# An antibody Fv against a DUF1153 domain

The target is a DUF1153 domain-containing protein from Rhodobacterales.

Target sequence: MEITTHALPATPKQIAYARSLALRNRTLLPWEGQQGRRSLSAWIEAQAWLKPVSDMDRLPTSKQVAFAEKLAQIKRRAVPDECFRDKRLMSKWIDGNK

Starting Fv, with heavy (H:) and light (L:) chains each numbered sequentially: VH: QVQLQESGPGLVKPSETLSLTCTVSGGSVSGDLEYWGWIRQPPGKGLEWIGSIYLSEFTEYNPSLKSRVTISVDTSKNQFSLKMNSMTAADTAVYYCARDSPLEDESGTPLPPLVIDYWGQGTLVTVSS VL: QSALTQPPSVSGAPGQRVAISCTGSSANIGAGYGVHWYQQLPRTAPKLLIYGDSNRPSGVPDRFSGSQSGTSASLVITGLQPEDEADYFCQSEDYSLKAFVFGTGTKVTVL

Backbone model:
Amino acid sequence: MEITTHALPATPKQIAYARSLALRNRTLLPWEGQQGRRSLSAWIEAQAWLKPVSDMDRLPTSKQVAFAEKLAQIKRRAVPDECFRDKRLMSKWIDGNK
Amino acid sequence: QVQLQESGPGLVKPSETLSLTCTVSGGSVSGDLEYWGWIRQPPGKGLEWIGSIYLSEFTEYNPSLKSRVTISVDTSKNQFSLKMNSMTAADTAVYYCARDSPLEDESGTPLPPLVIDYWGQGTLVTVSS
Amino acid sequence: QSALTQPPSVSGAPGQRVAISCTGSSANIGAGYGVHWYQQLPRTAPKLLIYGDSNRPSGVPDRFSGSQSGTSASLVITGLQPEDEADYFCQSEDYSLKAFVFGTGTKVTVL
Repeated sequence: MEITTHALPATPKQIAYARSLALRNRTLLPWEGQQGRRSLSAWIEAQAWLKPVSDMDRLPTSKQVAFAEKLAQIKRRAVPDECFRDKRLMSKWIDGNK
Repeated sequence: QVQLQESGPGLVKPSETLSLTCTVSGGSVSGDLEYWGWIRQPPGKGLEWIGSIYLSEFTEYNPSLKSRVTISVDTSKNQFSLKMNSMTAADTAVYYCARDSPLEDESGTPLPPLVIDYWGQGTLVTVSS
Repeated sequence: QSALTQPPSVSGAPGQRVAISCTGSSANIGAGYGVHWYQQLPRTAPKLLIYGDSNRPSGVPDRFSGSQSGTSASLVITGLQPEDEADYFCQSEDYSLKAFVFGTGTKVTVL
């Protein structure tokens, strides 16, 4: 694989736009997409205007939060702050710390 | 301060192509935070987003207009432009060029589009039949 | 056919409170997109008044406030002044139309 040395980097505004789309669509922003403005623009085009996940569906339930906090106490590990804002991240953390 | 000024014909015949230019002063059309747009307002009506361009080349268009619209940047003249084909009487409007805001959230991260902080003065384009 | 609907006009006396509604749908405001507000004084271009539902840019008086609930947003002007007589537009994003969308506009009249 050949990487050009003249690829222009993605900018803070472009990255902020892409991150907002990743959060809305509950997907991961690929690292390779962040390396150049052209590749990130192609990713933005694919992600823009997709129906976002609703706030209710995105947030962890009160039962998940209670379970995660109990598990954190038992395992002596803190639940990362981002898990409280994303049901999938919370589930992943719970599964990894059971 | 950034100022935006539209220029182009005020009168276009039906079926012809509208060509408008926005001259940017007090800033650069090609900066790292540059996200530029075109908005129109038919007389006595609301505003309609036509499309946007960022990083001098990447465009987003209103799907209702996409087949007829091209937005481009001329960095040597510090301008960006709108071309709209196949004009009809329904396209009579005041046309504004616009800058997406460089505002940041509390963490210092730039806001995602579209939050317009500067508008041009507007230019009335009439499509006469 | 506008994705965001506003009352055509509202009025109030100086010092009074007025509220402007912006009614959307599950495809725009109800999807969690931020709502922005613009003030358009007569024969001038619009000016940013509120962004992200409730944030005021520098230079906008605190008598202007915004809020969002469900599929609707509201702009409130307290201590109404003669210079507030203008058209006000809300703006959001709509995933069904695949566009940034503006409200129908509200003329505020100061009596």

Every structure here is modelled, and every effect comes from a computed assessment of the interface rather than a measurement.

## The heavy and light chain loops

What happens when H:Leu111 goes to Ser and L:Glu93 to Leu?

Predicted affinity falls relative to the starting design, which serves as the template. In the template, the H:Leu111 backbone hydrogen-bonds to Lys13 (residues without a prefix are the target's), while L:Glu93 forms a salt bridge with Arg24 and rests against Trp49. Leucine cannot keep that bridge, but the mutant has no reliable pose, and either mutation could be responsible.

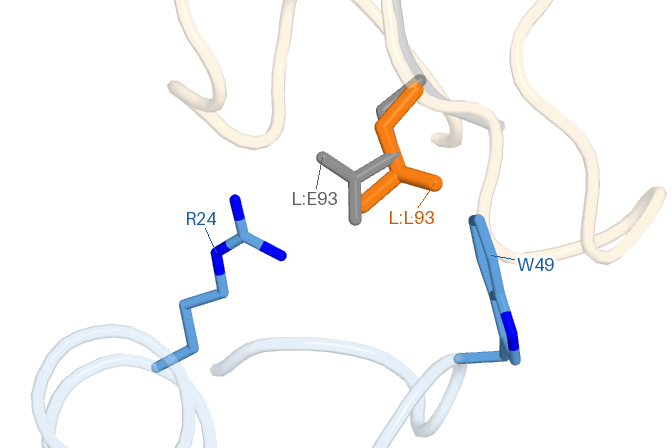
L:Glu93 to Leu near Arg24 and Trp49, overlaid on the template pose, with the old side chain gray, the new one orange and target residues blue. Throughout, dashed lines are the polar contacts of just the one model drawn; the discussion ignores those that don't recur across predictions.

How does a mutant with H:Tyr54 to Pro, H:Leu111 to Ala and L:Asp94 to Pro fare?

It ranks worse. H:Tyr54 lies against Gln14 and hydrogen-bonds to Ser41, H:Leu111 has its backbone bond to Lys13, and L:Asp94 only grazes Trp49. Proline lacks tyrosine's reach and hydroxyl, and two new prolines may distort their loops, though the mutant's placement is too uncertain to tell.

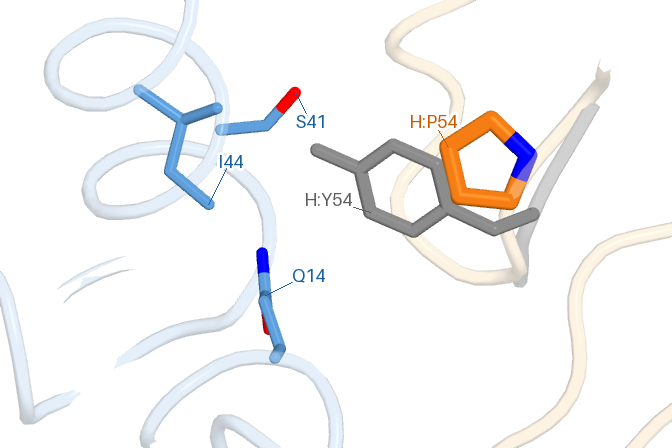
H:Tyr54 to Pro, overlaid on the template pose beside Gln14, Ser41 and Ile44.

## CDR-L3 and its partner loops

What comes of H:Tyr35 to Pro, L:Tyr95 to Gly and L:Lys98 to Trp?

The calculation disfavors them and settles on no clear pose. H:Tyr35 has no stable target contact to lose, but L:Tyr95 covers Lys51 and Pro52, and L:Lys98 leans on Trp49. Glycine removes a packing surface while tryptophan adds bulk, and both are plausible costs.

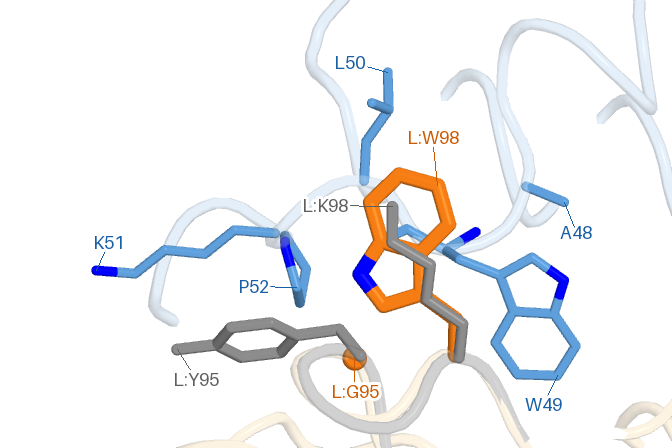
L:Lys98 to Trp and L:Tyr95 to Gly, overlaid on the template pose along Ala48 to Pro52.

What does L:Tyr95 to Asp do alone?

Predicted binding is reduced. An acid might seem a natural partner for Lys51, yet no dependable pose emerges to show such a pair. The likely inference is that Pro52 and the hydrocarbon part of Lys51 suit a broad ring better than a short, charged group.

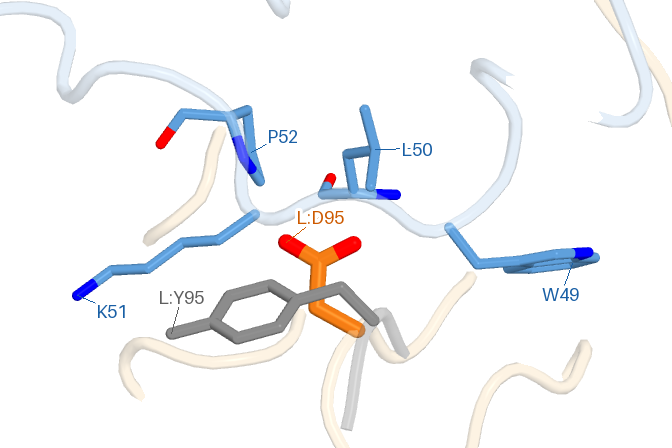
L:Tyr95 to Asp, overlaid on the template pose near Lys51 and Pro52.

And if L:Tyr95 to Asp comes with H:Tyr35 to Ser and L:Tyr33 to Val?

This mutant also ranks below the template, and its pose is unresolved. L:Tyr33, in CDR-L1, sits against Arg24 and Pro52, so both tyrosines on Pro52 are replaced. Since the aspartate is unfavorable alone, little can be concluded about the other mutations.

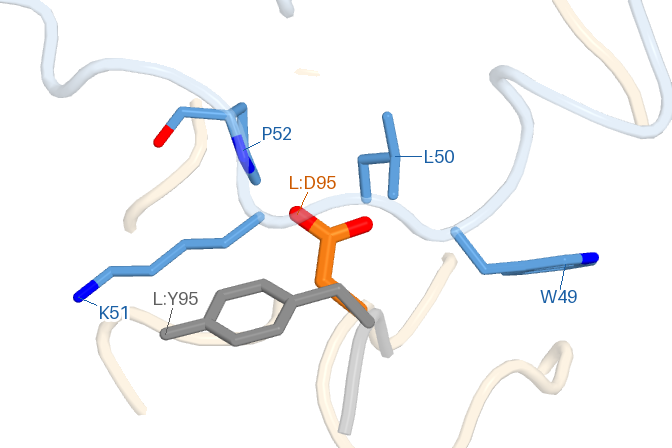
L:Tyr95 to Asp from the triple mutant, overlaid on the template pose beside Trp49 to Pro52.

What is the effect of H:Leu33 to Phe, H:Phe58 to Trp and L:Asp94 to Thr?

Predicted affinity drops. H:Leu33 and L:Asp94 merely brush Lys13 and Trp49, respectively, whereas H:Phe58 nestles against Arg37, Arg38 and Ser41. Larger side chains may crowd the heavy chain's side of the interface, but there is no trustworthy model to confirm it.

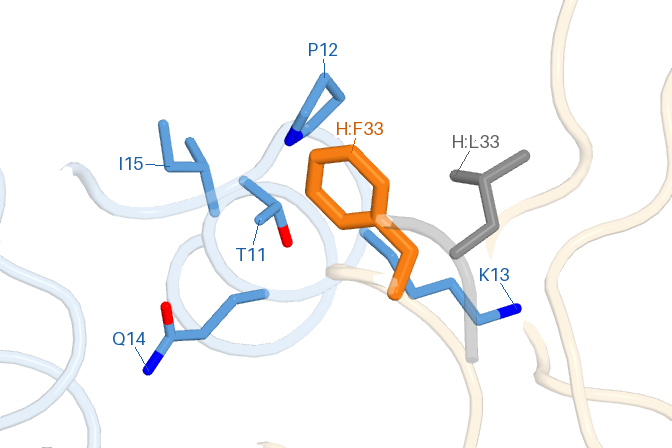
H:Leu33 to Phe, overlaid on the template pose beside Thr11 to Ile15.

How do H:Leu33 to Tyr, H:Pro113 to Phe and L:Tyr95 to Asn compare with the template?

Together they are disfavored, with no well-defined docking. H:Leu33 is peripheral, but H:Pro113 contacts Tyr17 and probably helps shape CDR-H3. Asparagine, although uncharged, offers Lys51 and Pro52 as little surface as aspartate does.

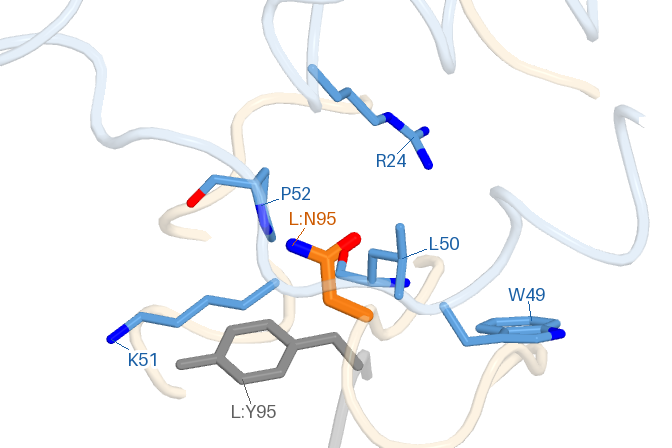
L:Tyr95 to Asn, overlaid on the template pose with Arg24 and Trp49 to Pro52.

What about H:Pro110 to Trp with L:Tyr95 to Phe?

The pair ranks worse and cannot be placed with confidence. H:Pro110 fits against Pro12 and Lys13, where tryptophan would need much more room. Phenylalanine keeps the ring at L:95, but this mutant cannot separate loss of the hydroxyl from the CDR-H3 mutation.

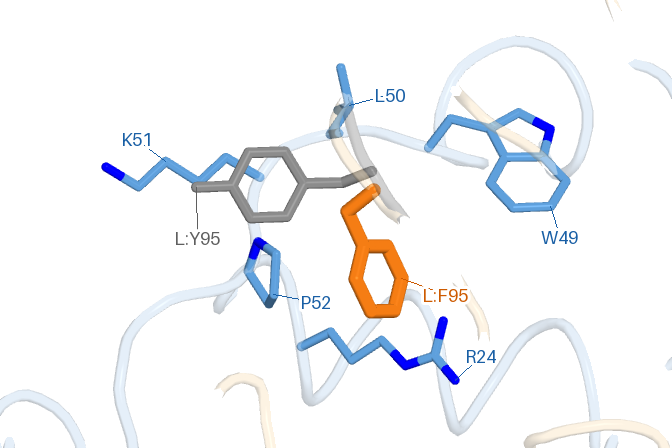
L:Tyr95 to Phe, overlaid on the template pose near Arg24, Lys51 and Pro52.

Where do L:Tyr95 to Ala and L:Ala99 to Ile leave the design?

Predicted binding is reduced, so the starting design remains the template. Alanine gives up the ring on Lys51 and Pro52, and isoleucine enlarges a residue that just reaches Trp49. With the pose uncertain, nothing shows the added bulk making up for the loss.

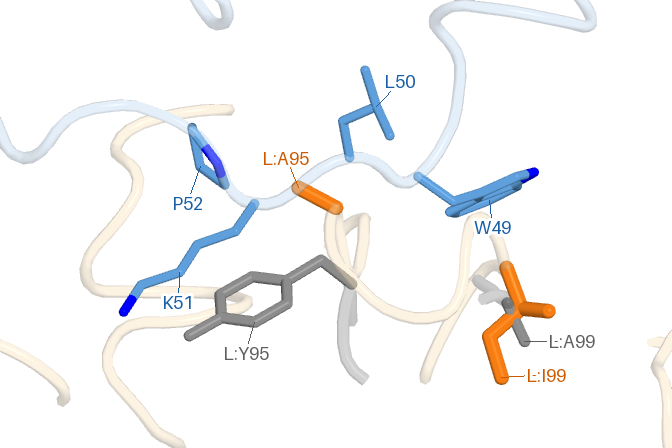
L:Tyr95 to Ala and L:Ala99 to Ile, overlaid on the template pose beside Trp49 to Pro52.

## Around Glu45, Tyr17 and Trp49

What follows from H:Tyr35 to Lys alone?

Predicted affinity rises, and this mutant becomes the template. Where tyrosine has no lasting contact, lysine just reaches Glu45, and the pose shifts. H:Asp32 trades its backbone hydrogen bond to Thr11 for another hydrogen bond to that residue, and both H:Asp32 and H:Leu33 settle against Gln14. H:Tyr54 loses its packing with Gln14, and H:Phe58 leaves Arg37. Charge attraction may encourage the new pose, although so light a contact hardly explains the whole gain.

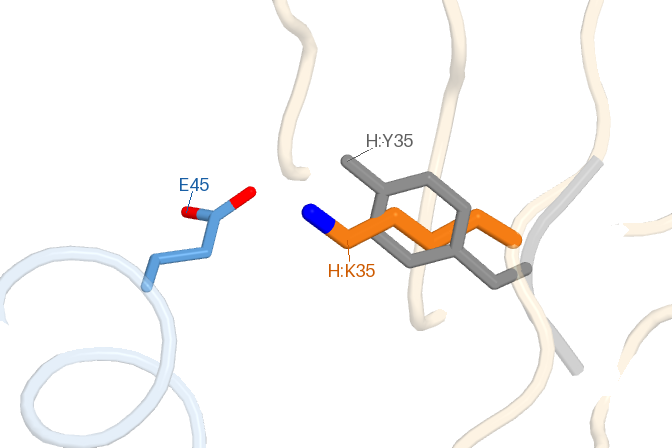
H:Tyr35 to Lys near Glu45, with the previous binder overlaid on the new pose.

How does the calculation treat H:Pro110 to Lys?

It ranks the mutant far worse and finds no convincing pose. In the new template, the proline rests on Ala16 and Tyr17, and its backbone hydrogen-bonds to Ser20. A compact, rigid residue probably suits this helix surface, whereas lysine loosens the loop and may bring positive charge near Lys13.

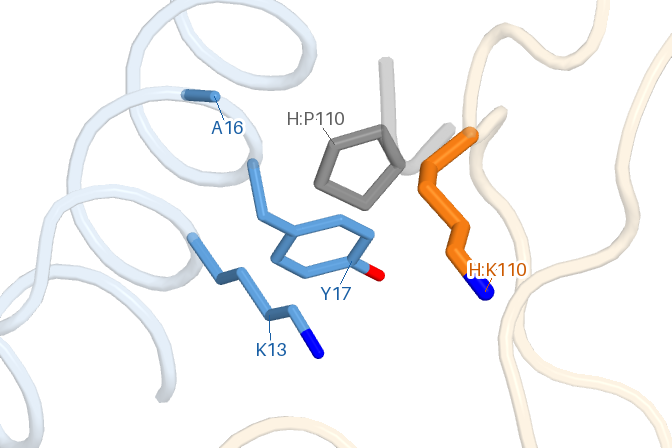
H:Pro110 to Lys with Lys13, Ala16 and Tyr17.

What does L:Glu93 to Tyr bring?

Predicted affinity falls sharply. Since the pose shift, the glutamate lies against Trp49 without its salt bridge to Arg24. A rigid aromatic ring may be too large for this space, though the mutant yields no firm geometry to check.

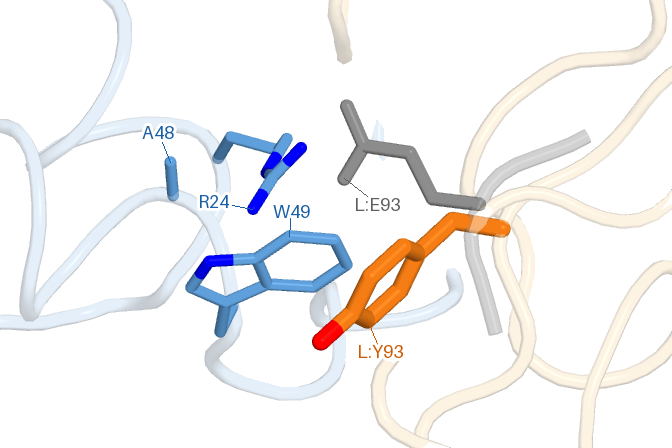
L:Glu93 to Tyr, overlaid on the template pose near Arg24, Ala48 and Trp49.

What results from H:Lys35 to Asn together with L:Gly32 to Leu?

The combination is strongly disfavored, and its docking is unclear. Asparagine removes the positive charge near Glu45, while leucine adds a side chain where glycine skims Pro52. Lost attraction or crowding could each account for the result.

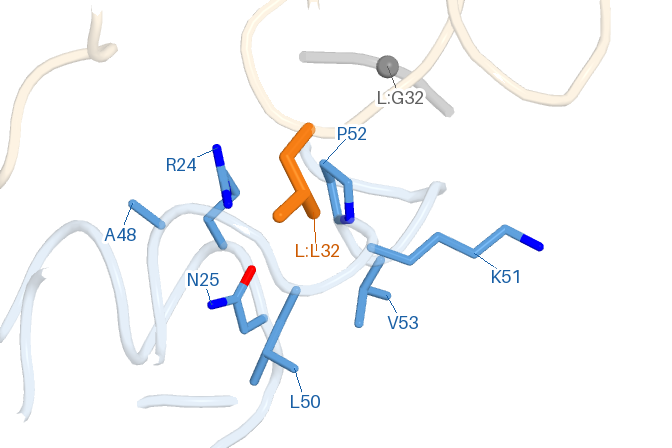
L:Gly32 to Leu, overlaid on the template pose among Arg24, Asn25 and Leu50 to Val53.

How do H:Phe58 to Leu, L:Tyr33 to Gly and L:Glu93 to Tyr perform?

Predicted binding is greatly reduced, with no credible pose. H:Phe58 has only glancing contact with Arg38, Ser41 and Glu45 here. Glycine at L:33 removes both packing against Arg24 and Pro52 and a hydrogen bond to the Trp49 backbone. However, tyrosine at L:93 is very unfavorable alone, so the cost of the others is unknown.

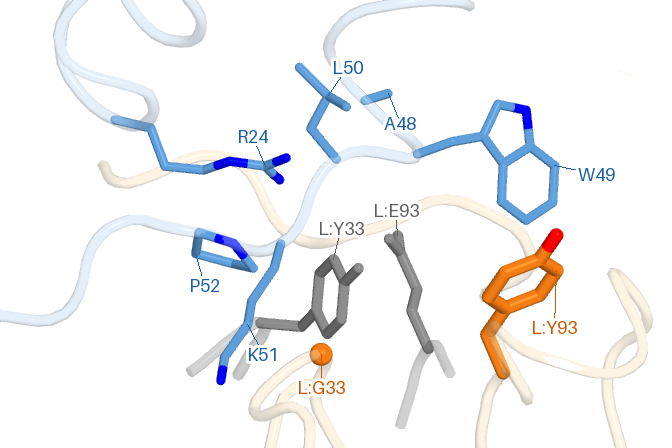
L:Tyr33 to Gly and L:Glu93 to Tyr with Arg24 and Ala48 to Pro52.

## CDR-H2 and CDR-L3

What happens with H:Glu60 to Ser and L:Glu93 to Leu?

The mutant ranks better and is the new template, retaining H:Lys35. H:Glu60 lies against Trp49 and hydrogen-bonds to it, but sits close to the like charge of Glu45. Serine instead hydrogen-bonds to Glu45, plausibly replacing repulsion with attraction. L:Leu93 keeps the Trp49 contact with a nonpolar side chain smaller than tyrosine. Elsewhere, H:Trp49 meets the target's Trp49, and H:Tyr54 and the H:Asp32 backbone gain hydrogen bonds to Gln14.

Neither mutation can claim the gain alone. L:Leu93 also appears in the first mutant, but with a different partner and on a template where it replaces a salt bridge.

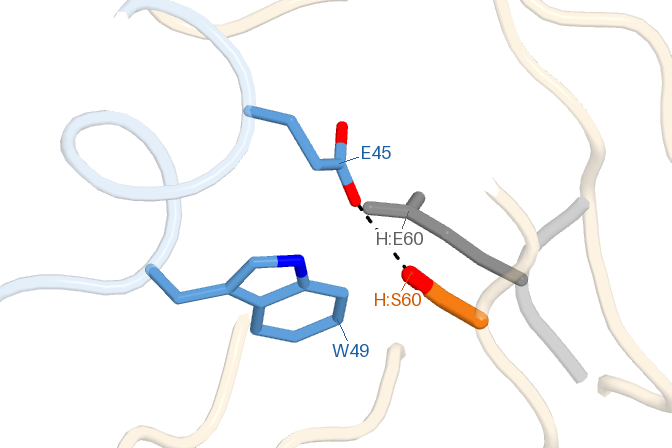
H:Glu60 to Ser with Glu45 and Trp49.

What is the outcome of H:Leu55 to Tyr, H:Ser60 to Ala and L:Phe100 to Asn?

Predicted binding is improved, and all three pass into the template. H:Leu55 contacts Thr5 and Arg37, while the larger tyrosine spreads across His6, Arg37, Arg38 and Ser41. H:Ala60 exchanges the Glu45 hydrogen bond for packing against Trp49, which L:Asn100 now only brushes where phenylalanine packed. H:Phe58 gains firm contact with Glu45, and both recent hydrogen bonds to Gln14 disappear. Broader CDR-H2 packing may outweigh the losses, but no mutation is isolated.

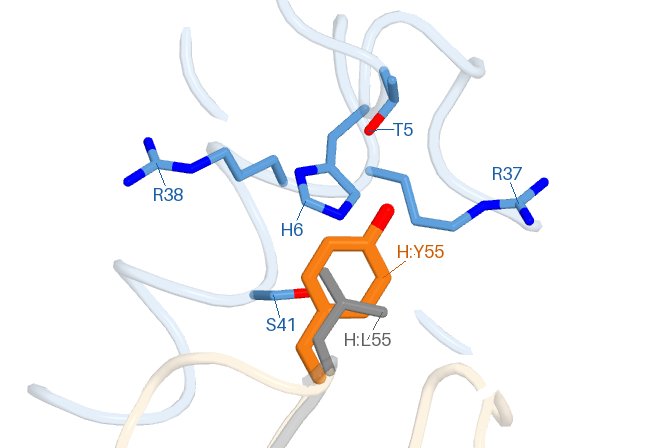
H:Leu55 to Tyr with Thr5, His6, Arg37, Arg38 and Ser41.

What do H:Tyr55 to Leu, H:Glu57 to Asn and H:Phe58 to His do?

Predicted affinity falls, and the template is kept. Leucine retains only Ser41 from the tyrosine's patch, and asparagine replaces a salt bridge to Arg38 with a faint touch. Histidine hydrogen-bonds to Ser41 and stays against it and Ala42, but loses phenylalanine's packing with Arg38 and Glu45. H:Tyr54 also leaves Ile44, and H:Ala60 leaves Trp49. All three mutations loosen the contact with Arg38, a likely shared cause.

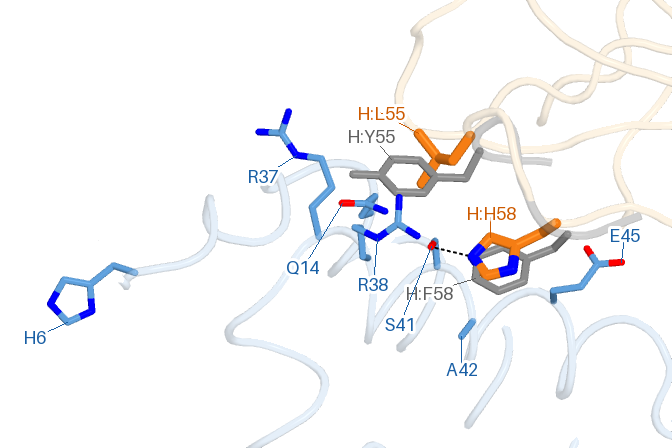
H:Phe58 to His and H:Tyr55 to Leu with His6, Arg37, Arg38, Ser41, Ala42 and Glu45.

## The whole interface

The best design carries H:Tyr35 to Lys, H:Leu55 to Tyr, H:Glu60 to Ala, L:Glu93 to Leu and L:Phe100 to Asn. It ranks far better than the start, with a modelled interface of moderate confidence.

Its sequence is: VH: QVQLQESGPGLVKPSETLSLTCTVSGGSVSGDLEKWGWIRQPPGKGLEWIGSIYYSEFTAYNPSLKSRVTISVDTSKNQFSLKMNSMTAADTAVYYCARDSPLEDESGTPLPPLVIDYWGQGTLVTVSS VL: QSALTQPPSVSGAPGQRVAISCTGSSANIGAGYGVHWYQQLPRTAPKLLIYGDSNRPSGVPDRFSGSQSGTSASLVITGLQPEDEADYFCQSLDYSLKANVFGTGTKVTVL

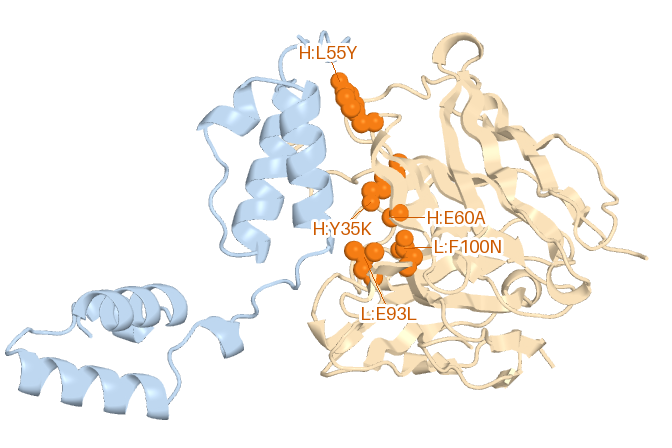
The final complex, with the target pale blue, the binder pale orange and side chains that differ from the start as orange spheres.

Along the helix from Arg37 to Trp49, the predictions favor aromatic packing and complementary charges. H:Tyr54, H:Tyr55 and H:Phe58 surround Ser41, H:Glu57 pairs with Arg38, and H:Lys35 now forms a salt bridge with Glu45. A small, neutral residue at H:60 appears preferable to an acid, and Trp49 accepts nonpolar contact from H:Ala60 and L:Leu93.

On the helix from Lys13 to Arg24, the favored design surrounds Tyr17 with prolines and leucines at H:33, H:102, H:110, H:112 and H:114. H:Glu104 pairs with Lys13, and H:Asp32 hydrogen-bonds to nearby Thr11. At the Leu50 to Pro52 loop, it keeps tyrosines at L:33 and L:95. Many of these contacts are seen in the model without being tested individually.

The clearest things to avoid, each disfavored by the calculation on its own, are lysine at H:110, tyrosine at L:93 and aspartate at L:95. Combined mutants also caution against shrinking the CDR-H2 aromatics or removing the charges that face Arg38 and Glu45.